# Designing a minibinder for the maintenance system killer protein

The starting design is a 94-residue minibinder that lays its first two helices against the strands and loops of its target, the maintenance system killer protein.

Target sequence: MKPTTNKGVIHIKDAIVLLEAGYPCDLRLWKLSTGDILHYRGAVCIGGHWRRGTHRVRLPESGLIREFRDVTLFEINNMTIYR

Starting design: DEKIVAKMLANAAEFAYKAGGNINIGKDFLLTALLEMGIKPSEITKKTERIFKRIIRKNIDTILKYARKNGVNMSKEEAEKMLEEIVEAVVKSQ

Co-folded model of the target and the binder:
Amino acid sequence: MKPTTNKGVIHIKDAIVLLEAGYPCDLRLWKLSTGDILHYRGAVCIGGHWRRGTHRVRLPESGLIREFRDVTLFEINNMTIYR
Amino acid sequence: DEKIVAKMLANAAEFAYKAGGNINIGKDFLLTALLEMGIKPSEITKKTERIFKRIIRKNIDTILKYARKNGVNMSKEEAEKMLEEIVEAVVKSQ
Repeated sequence: MKPTTNKGVIHIKDAIVLLEAGYPCDLRLWKLSTGDILHYRGAVCIGGHWRRGTHRVRLPESGLIREFRDVTLFEINNMTIYR
Repeated sequence: DEKIVAKMLANAAEFAYKAGGNINIGKDFLLTALLEMGIKPSEITKKTERIFKRIIRKNIDTILKYARKNGVNMSKEEAEKMLEEIVEAVVKSQ
């Protein structure tokens, strides 16, 4: 097995700009209640709430809407988010 | 909850590993996770460092089980060292 690599790192502010552009993104999020990493493939941002620090995305296969807190987002388009 | 802590540590190792062994990336994840769990910066001390190192050693097989599911390919010894460095970095940052 090769060492795992990604496309690099991206600052959270730039990650949010990318997310809000409205194109499909691959997101990896940490779920506090279970400790698991969730993977939203091809998610399209449909809105956010700046005071709550959240964003909403639509998942392409199911059409379902998922809301997440920005602090739980750790990867976008195979780039690791730093703060 | 010890299971959530083991997963949290596995995730920190995964992110550091995926970023080429970048300890600071693992530190960002672990610190963020601890703060989100409600741990205050003042509670992140040298005592906290010792507790986490003990948790790492006690649970390393479980931690690696979780990390390997996400493609982490490290020996037990490598993973312990990386995680200890991450914990040290978290405490040092406070």

On binder helix 1, K7, E14 and K18 form salt bridges with target D36, R28 and E75, respectively, while F15 rests on a patch around target I37 and F74. On helix 2, F29, A33 and E36 gather around target W30.

All structures and binding outcomes here are computed predictions, with no affinity measurements behind them. Each round makes substitutions in the baseline, the best binder so far.

## 1. T32->V + E43->K

Claim: T32->V + E43->K improves predicted binding. Agree or disagree?

Prediction: Disagree; it binds worse, and the baseline stays.

Binder T32 touches target F74, while binder E43 has no lasting contact. Valine swaps threonine's hydroxyl for a methyl, and lysine reverses a loop charge. The variant cannot be placed reliably, so contacts do not explain the decline.

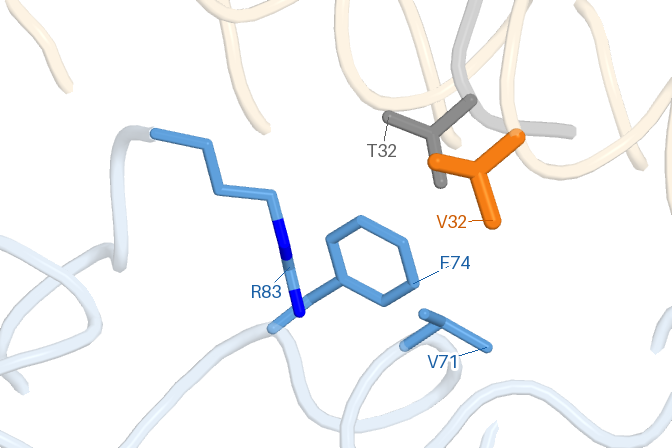
T32->V near target V71, F74 and R83, with the old side chain gray, the new one orange and target residues blue. These views use one predicted model apiece and draw its polar contacts as dashes; the text follows the consensus of the predictions, so the two can differ.

## 2. Y17->G + F29->L

Is modelled binding better after Y17->G + F29->L, or not?

Prediction: It is far worse, and neither substitution is kept.

Binder Y17 rests on target P3, and binder F29 on target W30 and F74. The variant finds no convincing position. Losing both rings probably reduces packing, and glycine may loosen helix 1.

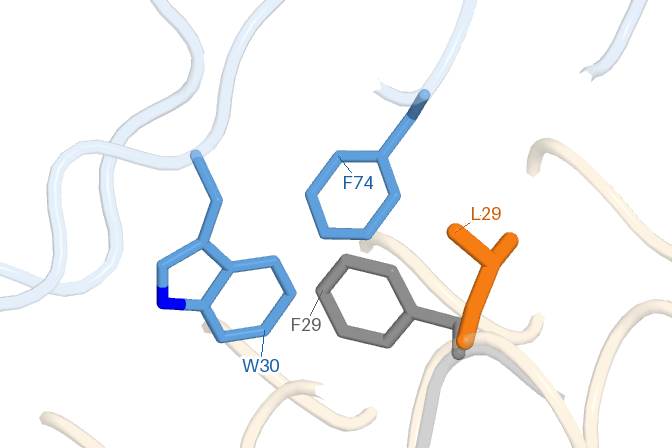
F29->L beside target W30 and F74.

## 3. K7->Y + F29->Y

Is K7->Y + F29->Y harmful or helpful to the modelled complex?

Prediction: Very harmful; the baseline stands.

Binder K7 pairs with target D36, hydrogen-bonds to the target's T34 backbone and touches its G35. Tyrosine cannot supply that charge, and at binder position 29 it may bury a hydroxyl among target rings. Either could explain why the variant's placement is uncertain.

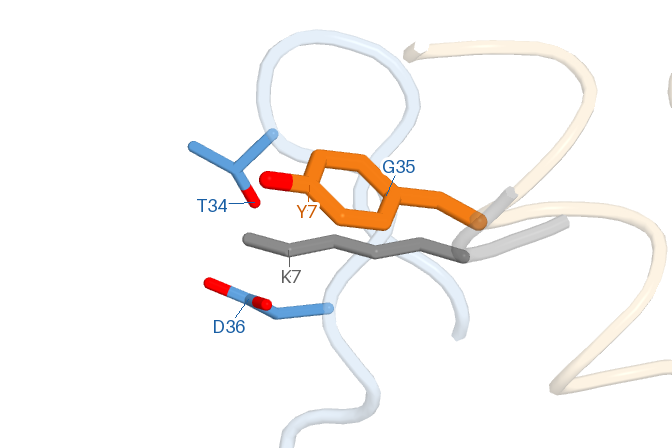
K7->Y, overlaid on the earlier design's pose, near target T34, G35 and D36.

## 4. I4->V + K7->R

Claim: the I4->V + K7->R variant is expected to outperform the baseline. Agree or disagree?

Prediction: Disagree; it binds far worse and is dropped.

Binder I4 only grazes the target's L32–T34 loop, and valine is shorter still. Arginine keeps binder K7's charge, but its broader tip may fit poorly beside target D36. No dependable pose emerges to settle the cause.

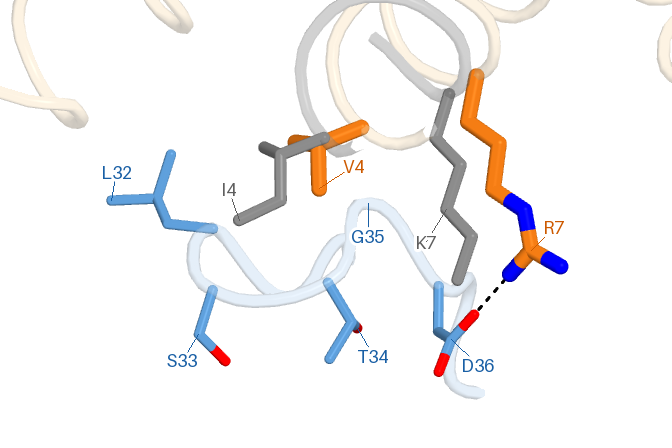
I4->V + K7->R beside target L32 through D36.

## 5. I4->Y + K18->N

Is computed binding better after I4->Y + K18->N, or not?

Prediction: Better, yes. This variant becomes the baseline.

Where isoleucine hardly reached, binder Y4 lies against target L32, T34 and G35 and hydrogen-bonds to the L32 backbone. Replacing binder K18 gives up a salt bridge with target E75 but removes a positive charge near target R28. Binder N18 instead contacts target K7, with a hydrogen bond between their backbones. Fuller packing, less repulsion or both may account for the gain.

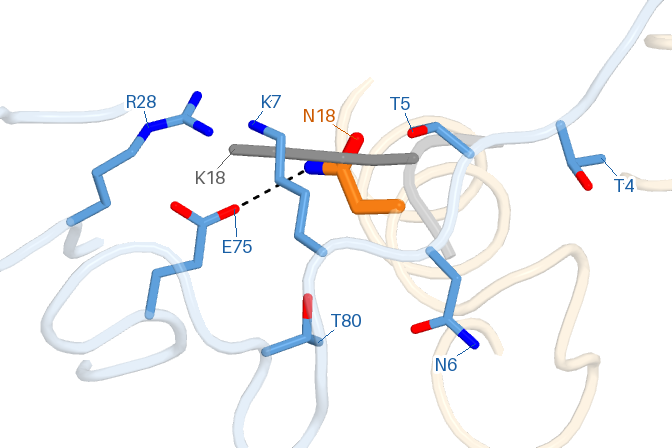
K18->N among target K7, R28 and E75.

## 6. T32->I + E78->Q

Is T32->I + E78->Q expected to harm or help the complex?

Prediction: It helps greatly, and both substitutions join the baseline.

Binder T32 now touches target V71 and F74; isoleucine keeps these and reaches target R83. Its larger nonpolar side chain plausibly suits this hydrophobic patch. Binder E78 only brushes target M1, whereas Q78 settles on target P3. Binder K7 also recovers a hydrogen bond to the target T34 backbone, though some packing elsewhere is lost. The credit cannot be divided between the substitutions.

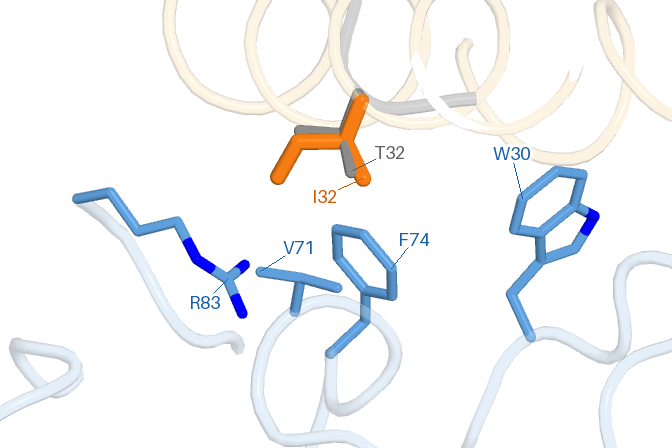
T32->I among target W30, V71, F74 and R83.

## 7. Y17->P + I25->T

Claim: Y17->P + I25->T strengthens predicted binding. Agree or disagree?

Prediction: Disagree; binding is far weaker, so the baseline holds.

Binder Y17 now lies along target P3, T4 and T5, with a backbone hydrogen bond to T5. Binder I25 covers target T80 and Y82. Proline may distort helix 1, and threonine offers less nonpolar surface. The variant has no reliable placement.

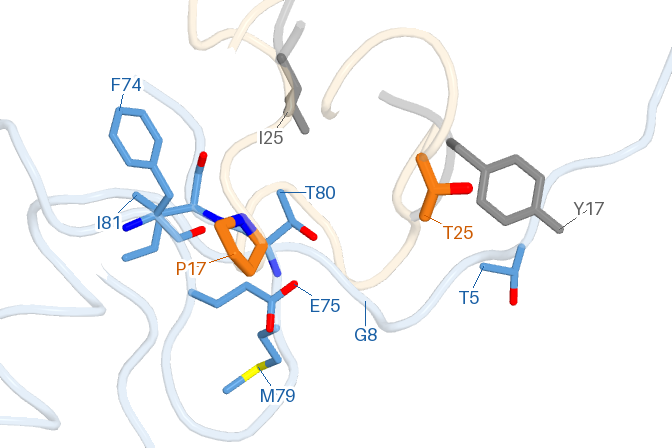
Y17->P + I25->T, overlaid on the earlier design's pose, near target T5, F74 and T80.

## 8. Y4->L + A19->N

Is modelled binding better after Y4->L + A19->N, or not?

Prediction: No, it is far worse; both substitutions are discarded.

Of binder Y4's contacts, leucine retains only target T34, losing the hydrogen bond to target L32. Binder N19 hydrogen-bonds to target T80, where alanine simply packed, but binder K7, F15 and Y17 each lose contact with a partner. The new bond apparently cannot offset these losses along helix 1.

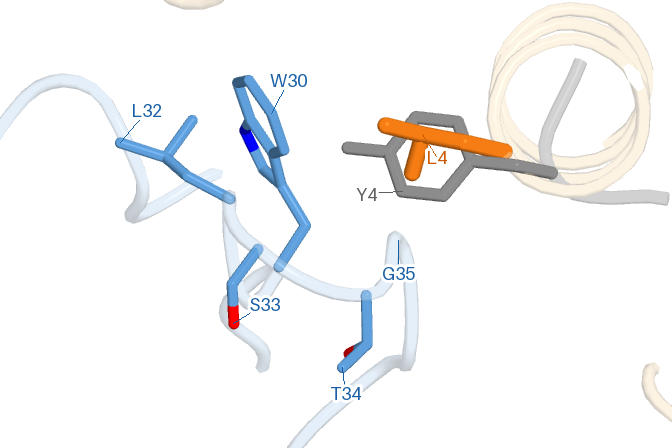
Y4->L beside target L32, T34 and G35.

## 9. N18->D + A19->N

Is N18->D + A19->N harmful or helpful to the computed complex?

Prediction: Strongly harmful; the baseline is unchanged.

In this baseline, binder N18 also hydrogen-bonds to target E75. Aspartate gains salt bridges with target K7 and R28, but brings negative charge near E75 and loses the backbone bond to target K7. Binder N19 adds a hydrogen bond to target T80, while binder Y17 leaves target T5. Repulsion or crowding may be responsible.

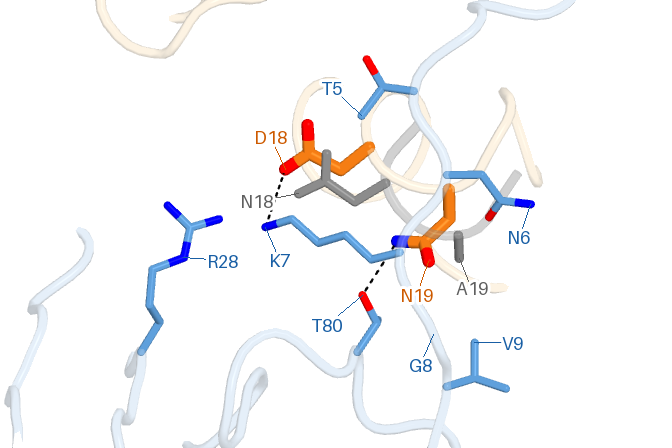
N18->D + A19->N near target T5, K7, R28 and T80.

## 10. F15->Y + N18->S

Claim: F15->Y + N18->S yields a better predicted binder. Agree or disagree?

Prediction: Disagree; it binds far worse and is set aside.

Binder F15 nestles among target I37, F74, E75 and T80; tyrosine keeps only F74 and T80, perhaps because its hydroxyl fits poorly. Binder S18 preserves the contacts with target K7 but seems too short to hydrogen-bond to E75.

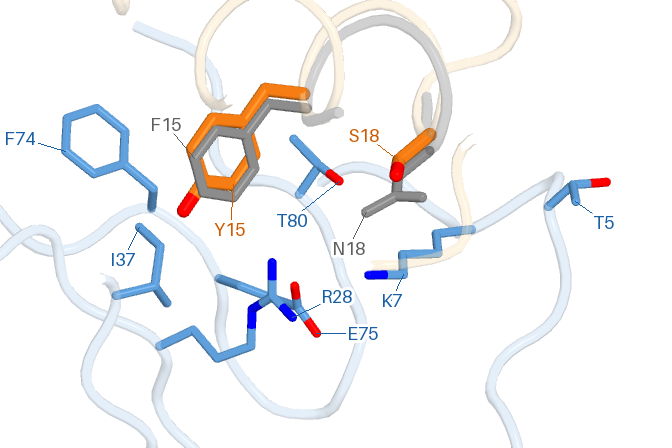
F15->Y + N18->S among target K7, I37, F74, E75 and T80.

## 11. N18->D + N73->F

Is binding expected to be better after N18->D + N73->F, or not?

Prediction: It is much worse, and the baseline remains.

Binder position 73 only skims target P3 with either residue. Binder D18 keeps its backbone bond to target K7 and adds a salt bridge there, but the hydrogen bond to target E75 gives way to neighboring negative charges. That repulsion is the likelier cause, though an effect of binder F73 cannot be excluded.

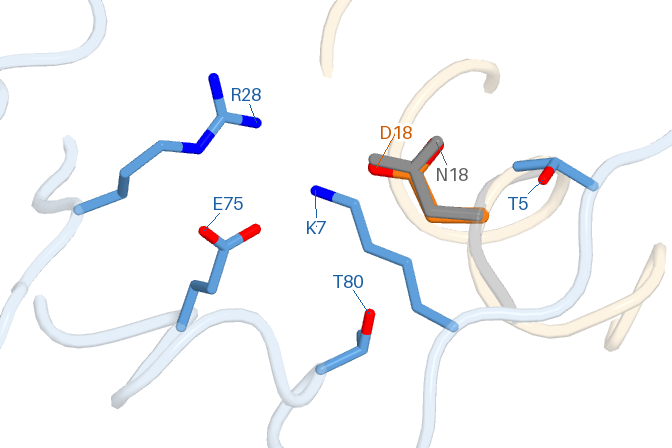
N18->D near target K7, R28 and E75.

## 12. F29->A + Q78->I

Does F29->A + Q78->I harm or help the modelled complex?

Prediction: It does severe harm and is not carried forward.

Alanine removes the binder ring that meets target W30 and F74, probably leaving a gap. Isoleucine replaces the glutamine resting on target P3. No trustworthy pose results, and either change may contribute.

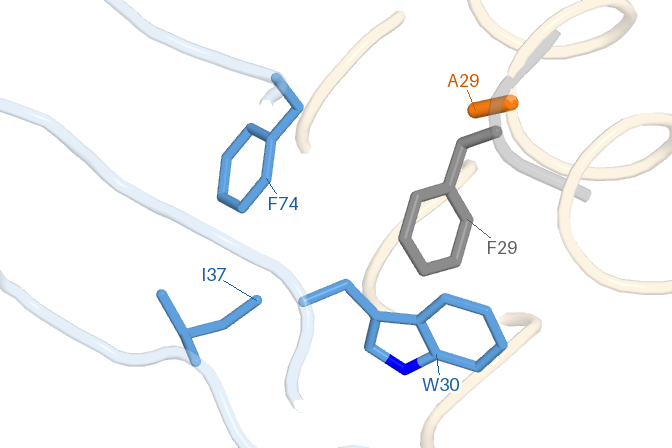
F29->A beside target W30, I37 and F74.

## 13. F15->K + E36->Y

Claim: F15->K + E36->Y improves computed binding. Agree or disagree?

Prediction: Disagree; it binds far worse, leaving the baseline in place.

Lysine holds none of binder F15's contacts, plausibly because charge suits that largely nonpolar patch poorly. Binder E36's packing against target W30 and salt bridge with target R69 also disappear. The binder sits differently, with its Y36 hydrogen-bonding to target D14 and touching target V17.

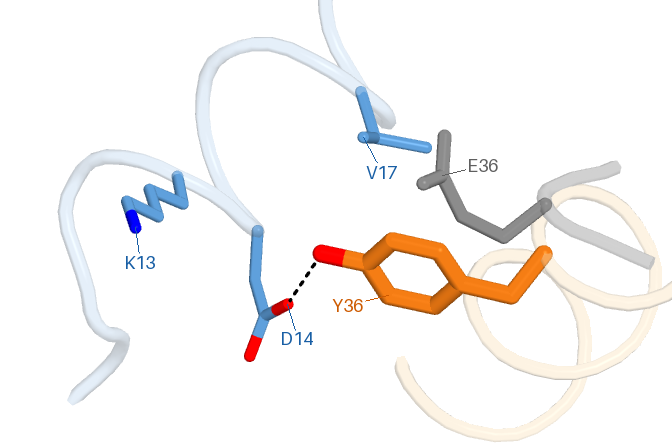
E36->Y near target K13, D14 and V17, with the old binder overlaid on the new pose.

## 14. A33->R + E36->V

Is predicted binding better after A33->R + E36->V, or not?

Prediction: No, far worse; neither substitution stays.

Binder A33 and E36 both touch target W30. Arginine may crowd that ring, while valine cannot form glutamate's salt bridge with target R69. The variant's position is unresolved, so these remain inferences.

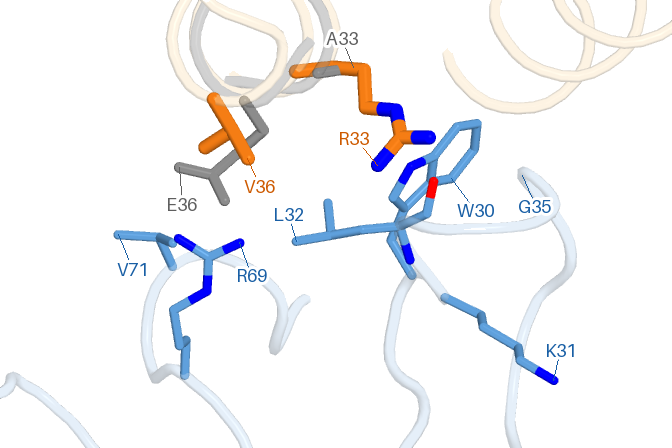
A33->R + E36->V near target W30, R69 and V71.

## 15. K7->S + Y17->Q

Is K7->S + Y17->Q harmful or helpful to the predicted complex?

Prediction: Highly harmful; the baseline is retained.

Serine lacks the length and charge with which binder K7 reaches target T34 and D36. Glutamine lacks the flat ring that binder Y17 offers target P3 through T5. Either loss could explain why no clear pose emerges.

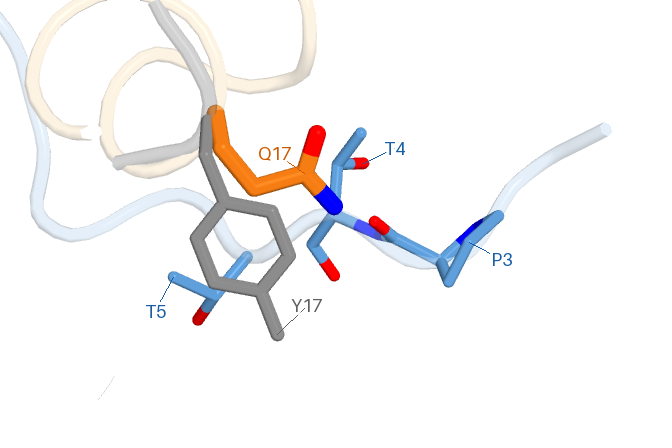
Y17->Q, overlaid on the earlier design's pose, beside target P3, T4 and T5.

## 16. Y4->I + N18->S

Claim: the Y4->I + N18->S variant is predicted to bind better than the baseline. Agree or disagree?

Prediction: Disagree; it binds much worse and is dropped.

Unlike tyrosine, isoleucine at binder position 4 merely brushes target S33 and T34. Binder S18 still holds target K7 but misses target E75, and binder K7 loses its hydrogen bond to target T34. Helix 1 appears less well anchored at both ends.

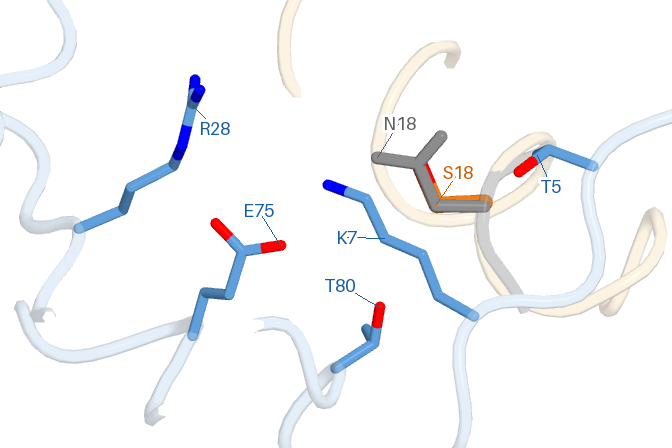
N18->S near target K7, R28 and E75.

## 17. A19->N + I25->V

Is A19->N + I25->V expected to be harmful or helpful?

Prediction: Very harmful; the baseline stays.

Binder A19 and I25 both meet target T80, and I25 also reaches target Y82. Asparagine adds polar bulk while valine removes a carbon, possibly spoiling the fit. The variant cannot be positioned with confidence.

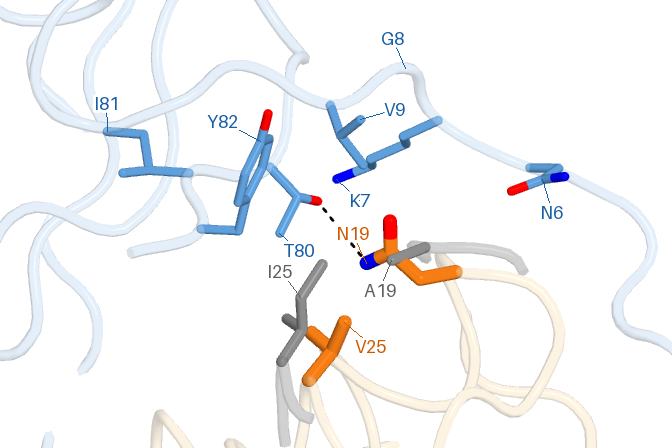
A19->N + I25->V near target T80, I81 and Y82.

## What this target wants from a binder

The best design comes from round 6 and carries I4->Y + K18->N + T32->I + E78->Q. It is predicted to bind far better than the start, with a confidently modelled interface.

Final design: DEKYVAKMLANAAEFAYNAGGNINIGKDFLLIALLEMGIKPSEITKKTERIFKRIIRKNIDTILKYARKNGVNMSKEQAEKMLEEIVEAVVKSQ

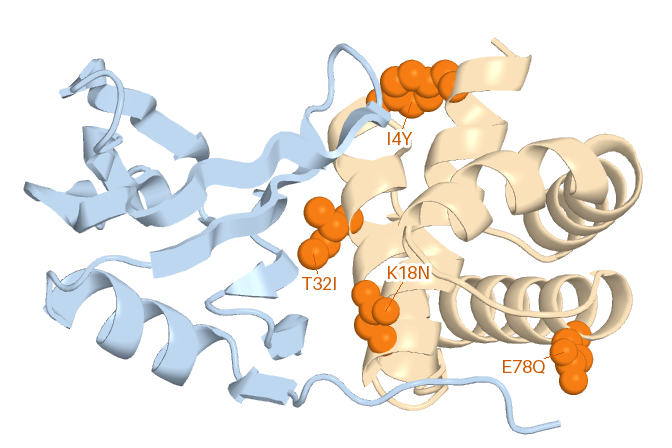
The final complex, with the target pale blue, the binder pale orange and side chains that differ from the start as orange spheres.

Because the substitutions come in pairs, preferences at single positions are inferred. On binder helix 1, the predictions favor tyrosine at 4 against the target's L32 loop, lysine at 7 for target D36, phenylalanine at 15 over target I37 and F74, and tyrosine at 17 along target P3 through T5. They favor neutral asparagine at 18, amid the target's mixed charges, and small alanine at 19. Binder N11 and E14 add polar contacts but are untested.

On binder helix 2, the predictions favor nonpolar packing: I25 on target T80 and Y82, F29 and a small A33 on target W30, and I32 on target V71 and F74. Binder E36 supplies a negative charge for target R69, and Q78 on helix 4 touches target P3.

The predictions argue against shrinking the binder's aromatic residues, adding hydroxyls to its F15 or F29, replacing its K7 even with arginine, putting charge at position 18, or enlarging its alanines at 19 and 33. They favor preserving this fit over gaining a salt bridge or hydrogen bond at its expense.